Designing a minibinder against a cyclophilin-like protein

The target was the cyclophilin-like domain-containing protein from Thomasclavelia.

Target sequence: MIGYLVKQNIDKQGKEESKEMIKIKIEINGQMFLATLDDTPTSQALLEKLPMVLTMKELNGNEKFYNLEYSLPVTSQSVNQINKGDLMLFHDNCLVLFYQDFLSKYQYTRIGQIDDAGNINQIVGAGDLVVSFMKYRNGEENGNN

Starting binder sequence: MSKKKLKRLIIDVLKRKDLNGKEIVGVMIFFLFEGEDLYIRRPITFDPKTGEAKVAELDNISDEDIKKIKEKVAKGIIEFLRSIYQ

The predicted pose of the binder on its target:
Amino acid sequence: MIGYLVKQNIDKQGKEESKEMIKIKIEINGQMFLATLDDTPTSQALLEKLPMVLTMKELNGNEKFYNLEYSLPVTSQSVNQINKGDLMLFHDNCLVLFYQDFLSKYQYTRIGQIDDAGNINQIVGAGDLVVSFMKYRNGEENGNN
Amino acid sequence: MSKKKLKRLIIDVLKRKDLNGKEIVGVMIFFLFEGEDLYIRRPITFDPKTGEAKVAELDNISDEDIKKIKEKVAKGIIEFLRSIYQ
């Protein structure tokens, strides 16, 4: 009777189990990416602000950042390895999209990462970057693969 | 550990809201030290009662450069406030 038990569990707890995969869409220079967010107060607060279109500034040849006009919840942790497509919060209002792999000594609140960021460093360009952040409904079309 | 010499300083000043919806002035400082190729950044917090600026991890910076940092931060905040209250 496995099918019967599975059906009753899904009906009672399906909403809570679907929370494990929080996805958003990110558009950069005409390319659409999916990103997976951690299920944290920070990520949930960010979701409530979507959609948003940000002109993000370049720093150090490895990130684009935007100083939000509001604070997000902070759970700072040391991050030793940064990977392409990582989305982080520095301080309580600095949204950071990383586009290179490198070692970091700073503390960030992790938000999530782009699922397939393999060539993002070739797409972002050298200067300011307009980035669109949008909600994603599960089961809808993916961005470019 | 010798004190680092500051090569460049950029200050970004922004009117924003905290978690409670209170309007505050946020300041982000970007430092480039001699012998280094990459900027580091630090948020500034300040005590609204005394007006003192607190920038984390200043222990390795010379007293002269700390004074320069405080002067540039004060100037940047004043210029930003003037731009929104004209």

All structures and binding outcomes described here were computed, and none was checked by experiment.

The first variant carried p.Lys17Trp in the binder's first strand, where Lys17 formed backbone-to-backbone hydrogen bonds with target Glu69 and Ser71. Predicted affinity was essentially unchanged, so the starting design remained the baseline. Trp17 kept those bonds and also packed against Glu69. The main chain seemed to matter more here than the side chain.

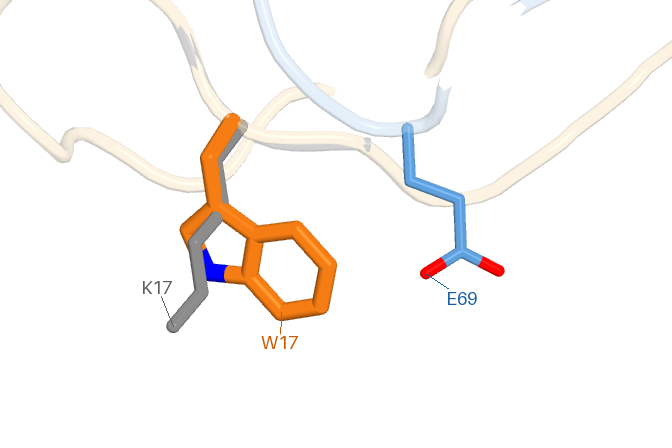
Binder substitution p.Lys17Trp beside target Glu69, with the old side chain in gray, the new one in orange and the target residue in blue. These views use one predicted model apiece and draw its polar contacts as dashes; some don't hold up in repeat predictions, and the text doesn't count them.

The substitution p.Asp18Phe replaced a first-strand aspartate that only grazed target Ser71. The variant ranked lower and was dropped. It could not be placed reliably on the target, so no contacts were available to explain the loss.

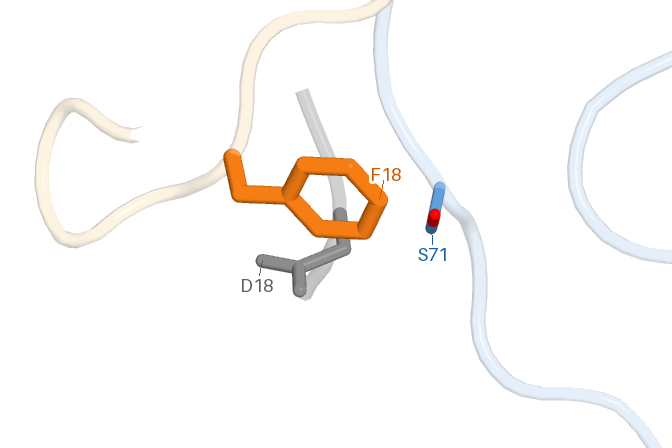
Binder substitution p.Asp18Phe near target Ser71.

Next, p.Leu14Gln, p.Lys15Pro and p.Leu19Ile came together. In the first strand, Leu14 lay against target Asn67 and Glu69, and Lys15 brushed Glu69; in the following loop, Leu19 rested on target Ser71, Leu72 and Pro73. This variant was predicted to bind better and became the baseline. Gln14 stayed against Asn67 and hydrogen-bonded to its backbone and to target Asn93, while Pro15 and Ile19 kept their predecessors' contacts. An amide plausibly suited these polar neighbors better than leucine, but no substitution could be credited alone.

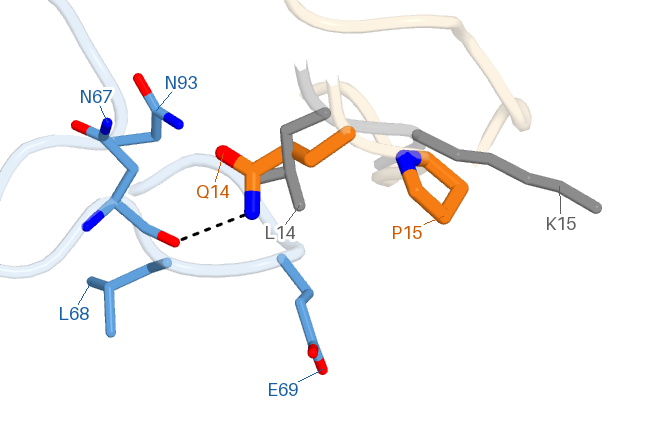
Binder substitutions p.Leu14Gln and p.Lys15Pro with target Asn67, Leu68, Glu69 and Asn93.

With p.Lys17Arg, the lysine whose backbone paired with target Glu69 and Ser71 gave way to another positive residue. The variant ranked about level with the baseline and was not kept. Arg17 preserved the pairing, again suggesting a tolerant position. Binder Gln14 lost its bond to target Asn93 at no evident cost.

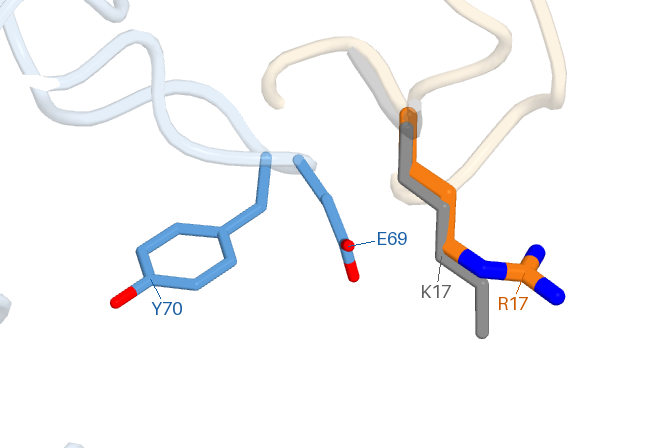
Binder substitution p.Lys17Arg with target Glu69 and Tyr70.

In another binder loop, p.Tyr39Trp enlarged a residue that leaned on target Leu59 and hydrogen-bonded through its backbone to target Asn60. Predicted affinity increased, and the substitution was carried forward. Trp39 retained both interactions and also packed against Asn60, so its broader ring probably covered this patch more fully.

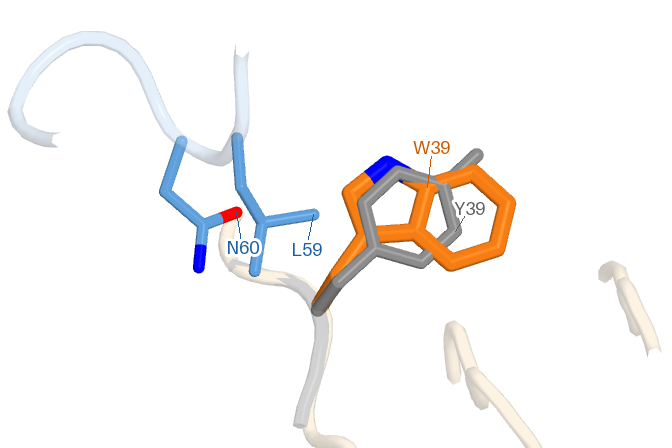
Binder substitution p.Tyr39Trp with target Leu59 and Asn60.

The substitution p.Ile19Asn put a polar side chain where the loop isoleucine had met target Ser71, Leu72 and Pro73. The variant was predicted to bind far more weakly and was discarded. Asn19 hydrogen-bonded to Ser71 but gave up the packing, and binder Gln14 lost its bond to target Asn93. A hydrogen bond apparently could not replace nonpolar contact with leucine and proline.

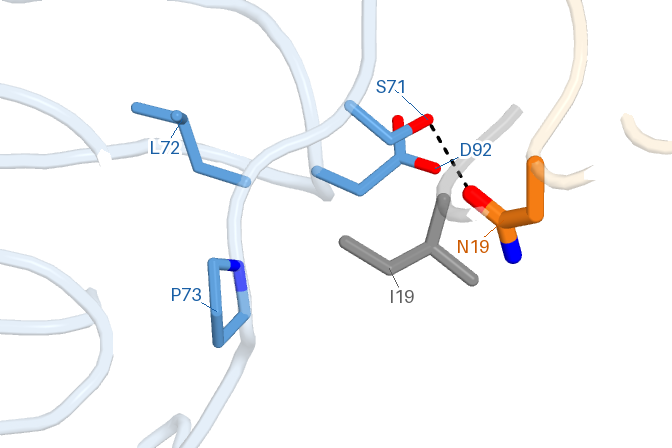
Binder substitution p.Ile19Asn with target Ser71, Leu72, Pro73 and Asp92.

Another variant combined p.Arg16Lys, p.Ile19Phe and p.Leu38Pro. First-strand Arg16 lay along target Glu69 and Asn93, hydrogen-bonded to Ser71 and formed a salt bridge with Asp92. In the binder's loops, Ile19 covered target Ser71 through Pro73, and Leu38 touched target Asn60. The combination ranked far lower and was set aside. Its placement was too uncertain to show why, though a shorter charged side chain, a bulky ring or a proline-constrained loop could each have contributed.

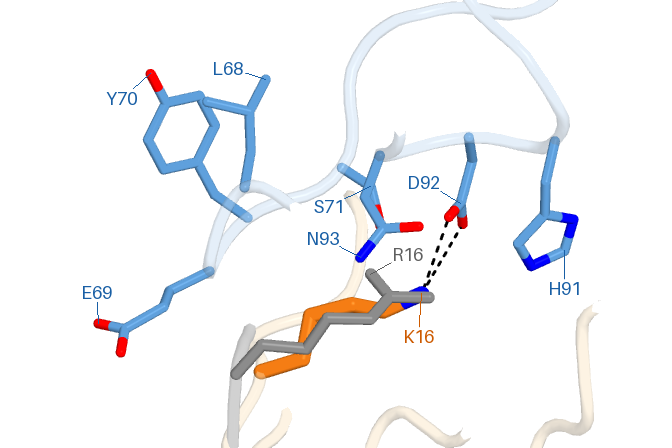
Binder substitution p.Arg16Lys among target residues including Glu69, Ser71, Asp92 and Asn93.

The substitution p.Ile19Val removed one carbon from the side chain resting on target Ser71, Leu72 and Pro73. Predicted affinity decreased, so isoleucine stayed. Val19 reached only Ser71, which suggested that this position needed sufficient length as well as nonpolar character.

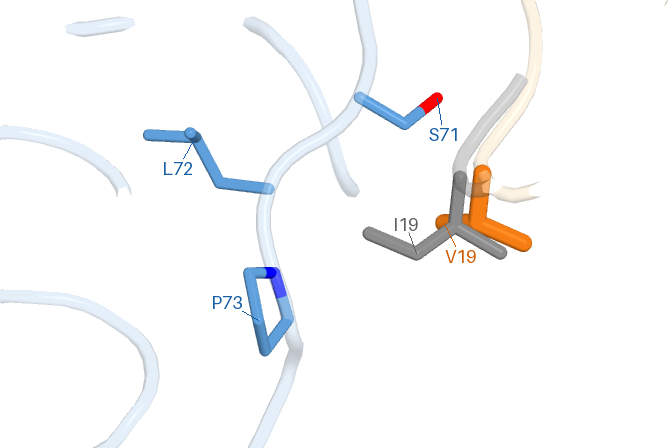
Binder substitution p.Ile19Val with target Ser71, Leu72 and Pro73.

The first strand then received p.Asp12Ile, p.Gln14Leu and p.Arg16Met. Asp12 had hydrogen-bonded to target Asn67, Gln14 to target Asn67 and Asn93, and Arg16 had engaged target Glu69, Ser71, Asp92 and Asn93. This variant was predicted to bind much worse, and the baseline stood. No dependable bound arrangement emerged. Stripping several polar groups from a strand facing polar partners may have been too much, but the individual effects could not be separated.

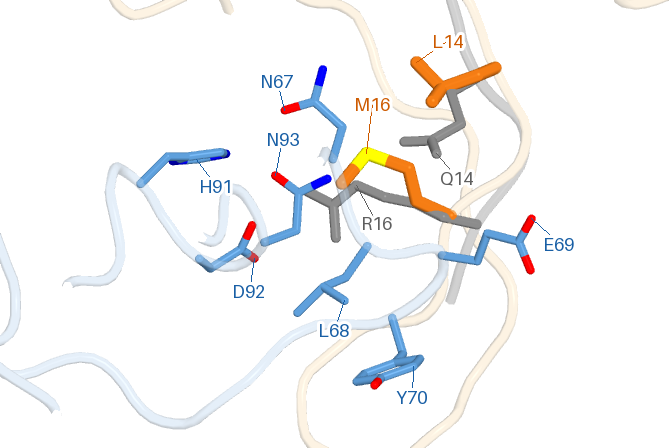
Binder substitutions p.Arg16Met and p.Gln14Leu laid onto the earlier design's pose, near target Asn67, Glu69, Asp92 and Asn93.

In the second strand, p.Phe33Leu changed a residue with no lasting target contact. The variant ranked higher and became the baseline. Leu33 made no steady contact either, although binder Arg41 gained a backbone hydrogen bond to target Tyr106 and binder Gln14 stopped packing against target Asn67. The benefit may have been indirect, through the way the binder's strands settled.

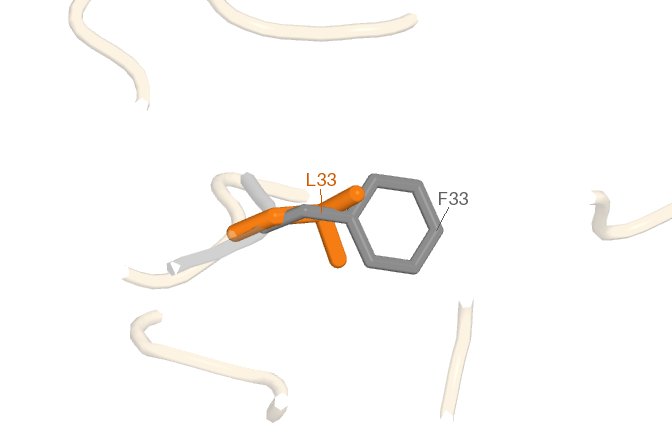
Binder substitution p.Phe33Leu, with no target residue close enough to draw.

The next variant joined p.Arg16Met, p.Phe31Tyr, p.Leu38Lys and p.Val55Ala. Arg16 had contacted target Glu69, Ser71, Asp92 and Asn93, and Leu38 target Asn60; Phe31 in the second strand and Val55 in the fourth had no persistent target partners. Predicted affinity increased, and all four entered the baseline. Met16 gave up the salt bridge but lay across target Glu69, Tyr70, Ser71 and Asn93, while Lys38 kept contact with Asn60 and hydrogen-bonded to its backbone. Binder Gln14 bonded to the backbone of target Leu68, and both it and binder Met28 gained packing against target Asn67. Binder Lys17 and Arg41 lost backbone bonds to target Ser71 and Tyr106, respectively, though Lys17's main-chain pairing survived. The gain could not be assigned to one substitution, but Met16 was evidently acceptable in this setting despite its earlier appearance in a much lower-ranked variant.

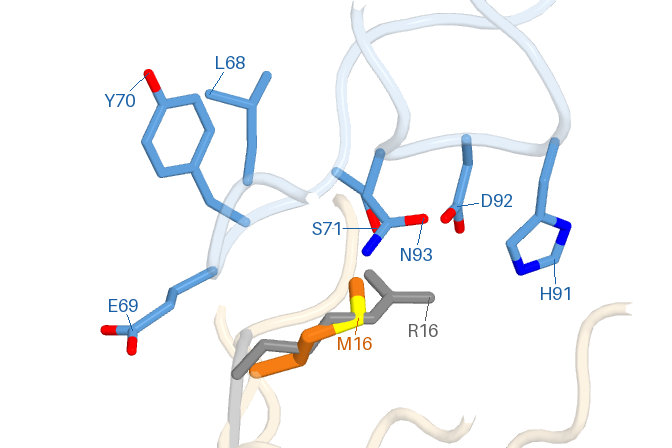
Binder substitution p.Arg16Met among target residues including Glu69, Tyr70, Ser71, Asp92 and Asn93.

Then came p.Lys17Arg, p.Ile19Ser, p.Lys38Tyr and p.Arg41Lys. Lys17 had paired with target Glu69 and Ser71, Ile19 had covered target Ser71 through Pro73, and Lys38 had bonded to target Asn60. Third-strand Arg41 had lain against target Leu59 and Phe90 while forming a salt bridge with Glu63. Predicted affinity decreased sharply, and none was kept. Arg17 maintained the pairing, but Ser19 merely skimmed Ser71, and Tyr38 touched Asn60 without the hydrogen bond. Lys41 kept Glu63 and Phe90 and bonded to target Tyr108, but lost Leu59. Given the earlier results at binder position 19, lost packing there was a likely contributor.

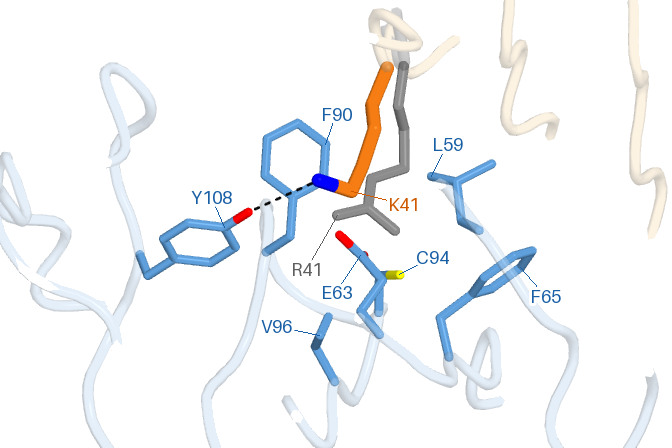
Binder substitution p.Arg41Lys among target residues including Leu59, Glu63, Phe90 and Tyr108.

In the third strand, p.Ile40Phe replaced a residue in marginal contact with target Tyr106. The variant was predicted to bind worse and was dropped. Phe40 also only grazed Tyr106, although binder Arg42 gained a hydrogen bond to it. The ring seemed to add bulk without useful packing, but the contacts did not explain the decline.

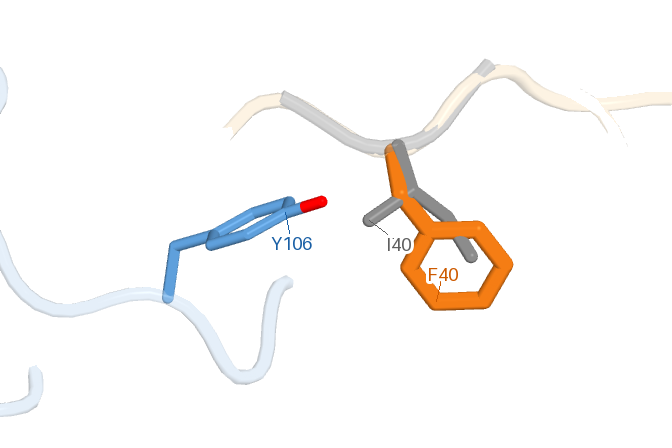
Binder substitution p.Ile40Phe near target Tyr106.

Farther along that strand, p.Pro43Gly removed a ring that sat against target Phe90 and His91. This variant ranked lower, so proline was retained. Gly43 scarcely reached either residue, and binder Ile19 lost its packing against target Ser71. A new hydrogen bond from binder Thr45 to His91 apparently did not offset the lost surface and glycine's greater flexibility.

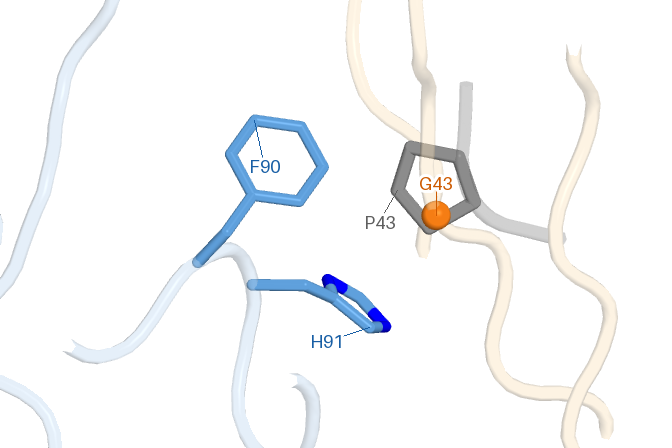
Binder substitution p.Pro43Gly with target Phe90 and His91.

The substitution p.Ala56Thr altered a loop residue without a regular target partner. Predicted affinity held about steady, and the baseline was unchanged. Thr56 likewise made no lasting contact, which probably explained the tolerance, while binder Trp39 picked up packing against target Asn60.

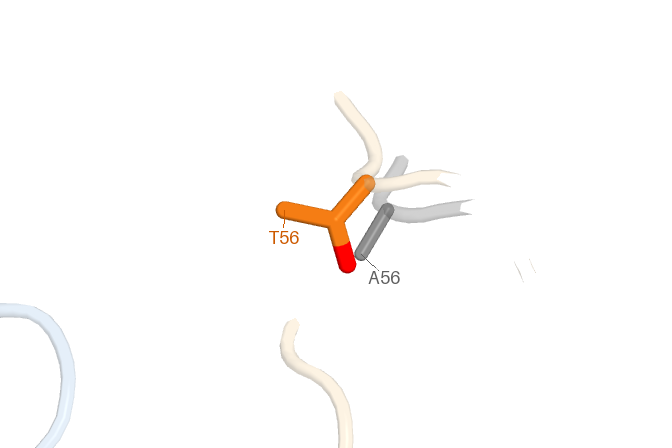
Binder substitution p.Ala56Thr, with no target residue within drawing distance.

Another variant brought together p.Gln14Tyr, p.Lys17His and p.Phe30Ile. Gln14 had bonded to the backbone of target Asn67 and Leu68, Lys17 had paired with target Glu69 and Ser71, and second-strand Phe30 had rested on target Leu59 and Phe65. The variant was predicted to bind much more weakly and was discarded. His17 preserved the pairing. Tyr14 touched Asn67 and bonded to target Asn93 but lacked glutamine's bonds to the backbone, and Ile30 reached only Phe65. Either loss could have mattered.

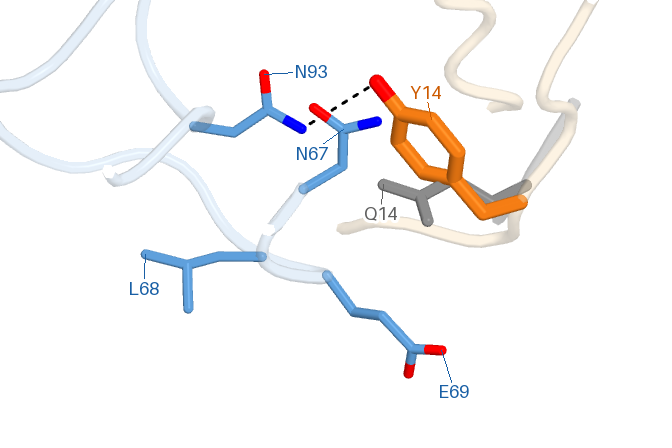
Binder substitution p.Gln14Tyr with target Asn67, Leu68, Glu69 and Asn93.

The substitutions p.Gln14Ile, p.Lys38Gly and p.Arg41Glu changed the residues that bonded, respectively, to target Asn67 and Leu68, to Asn60, and to Glu63. The variant ranked far lower and was not adopted. Its position on the target was unresolved. Repulsion between binder Glu41 and target Glu63 was a plausible cause, although the other substitutions also removed hydrogen-bonding side chains.

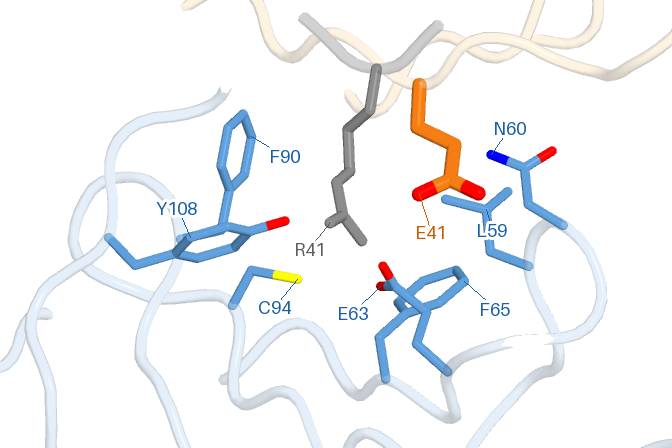
Binder substitution p.Arg41Glu laid onto the earlier design's pose, near target Leu59, Glu63, Phe90 and Tyr108.

With p.Arg42Glu, the charge was reversed on a third-strand residue that only brushed target Tyr106. Predicted affinity decreased greatly, and arginine stayed. Glu42 had no stable target contact, while binder Met28 lost its packing against target Phe90, as did binder Phe30 against target Leu59. The reversal may have shifted the neighboring strand, an effect that the old residue's faint contact would not have suggested.

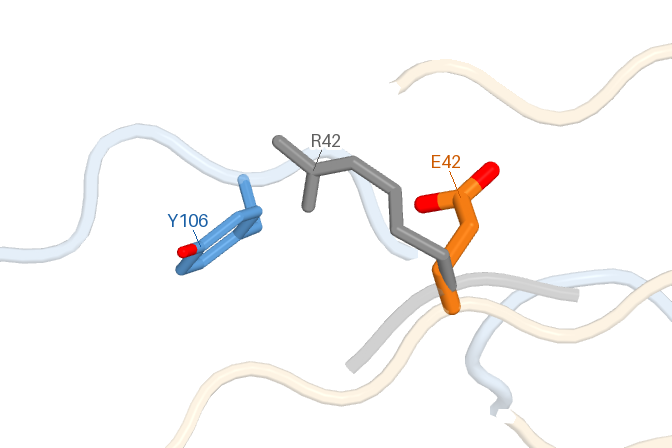
Binder substitution p.Arg42Glu near target Tyr106.

In the first strand, p.Ile10Thr replaced a residue with no sustained target contact. The variant ranked about the same and was not carried forward. Thr10 also stayed out of the interface, probably explaining the indifference, though binder Trp39 gained contact with target Asn60.

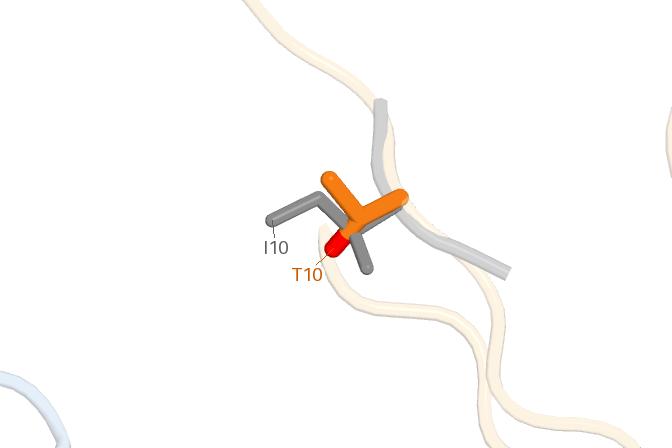
Binder substitution p.Ile10Thr, with no target residue near enough to show.

The best design ranked far higher than the start and had a confidently predicted interface. It carried p.Leu14Gln, p.Lys15Pro, p.Arg16Met, p.Leu19Ile, p.Phe31Tyr, p.Phe33Leu, p.Leu38Lys, p.Tyr39Trp and p.Val55Ala.

Final binder sequence: MSKKKLKRLIIDVQPMKDINGKEIVGVMIFYLLEGEDKWIRRPITFDPKTGEAKAAELDNISDEDIKKIKEKVAKGIIEFLRSIYQ

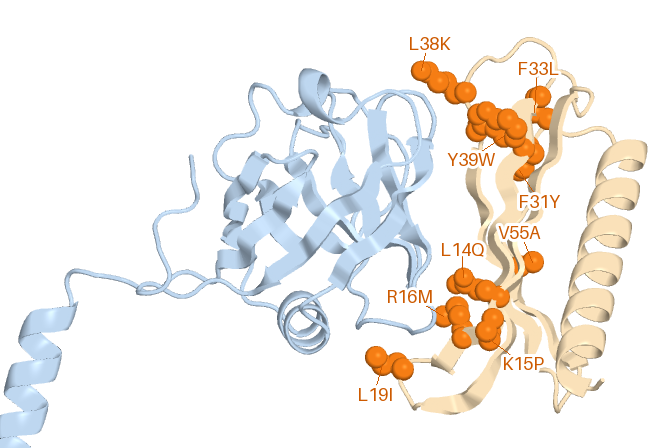
The final complex, with the target in pale blue, the binder in pale orange and the side chains that differ from the start as orange spheres.

Along target Asn67 through Pro73, the predictions favored a binder strand paired through the backbone of position 17, where lysine, arginine and tryptophan fared alike. The best design flanked it with an amide at 14 for the target backbone and a long side chain at 16, though neither was tested alone. Binder position 19 favored an aliphatic side chain long enough to reach target Leu72 and Pro73.

Across the rest of the site, the predictions favored a large aromatic at binder position 39 against target Leu59, and proline at 43 against target Phe90 and His91. Binder Met28 and Phe30 supplied further nonpolar packing, Lys38 bonded to target Asn60, and the positive Arg41 complemented target Glu63. Away from direct contact, leucine outranked phenylalanine at binder position 33. The predictions disfavored short or polar binder residues at 19, phenylalanine at 18 or 40, glycine at 43 and glutamate at 42, as well as the combinations that replaced Gln14, Phe30 or Arg41.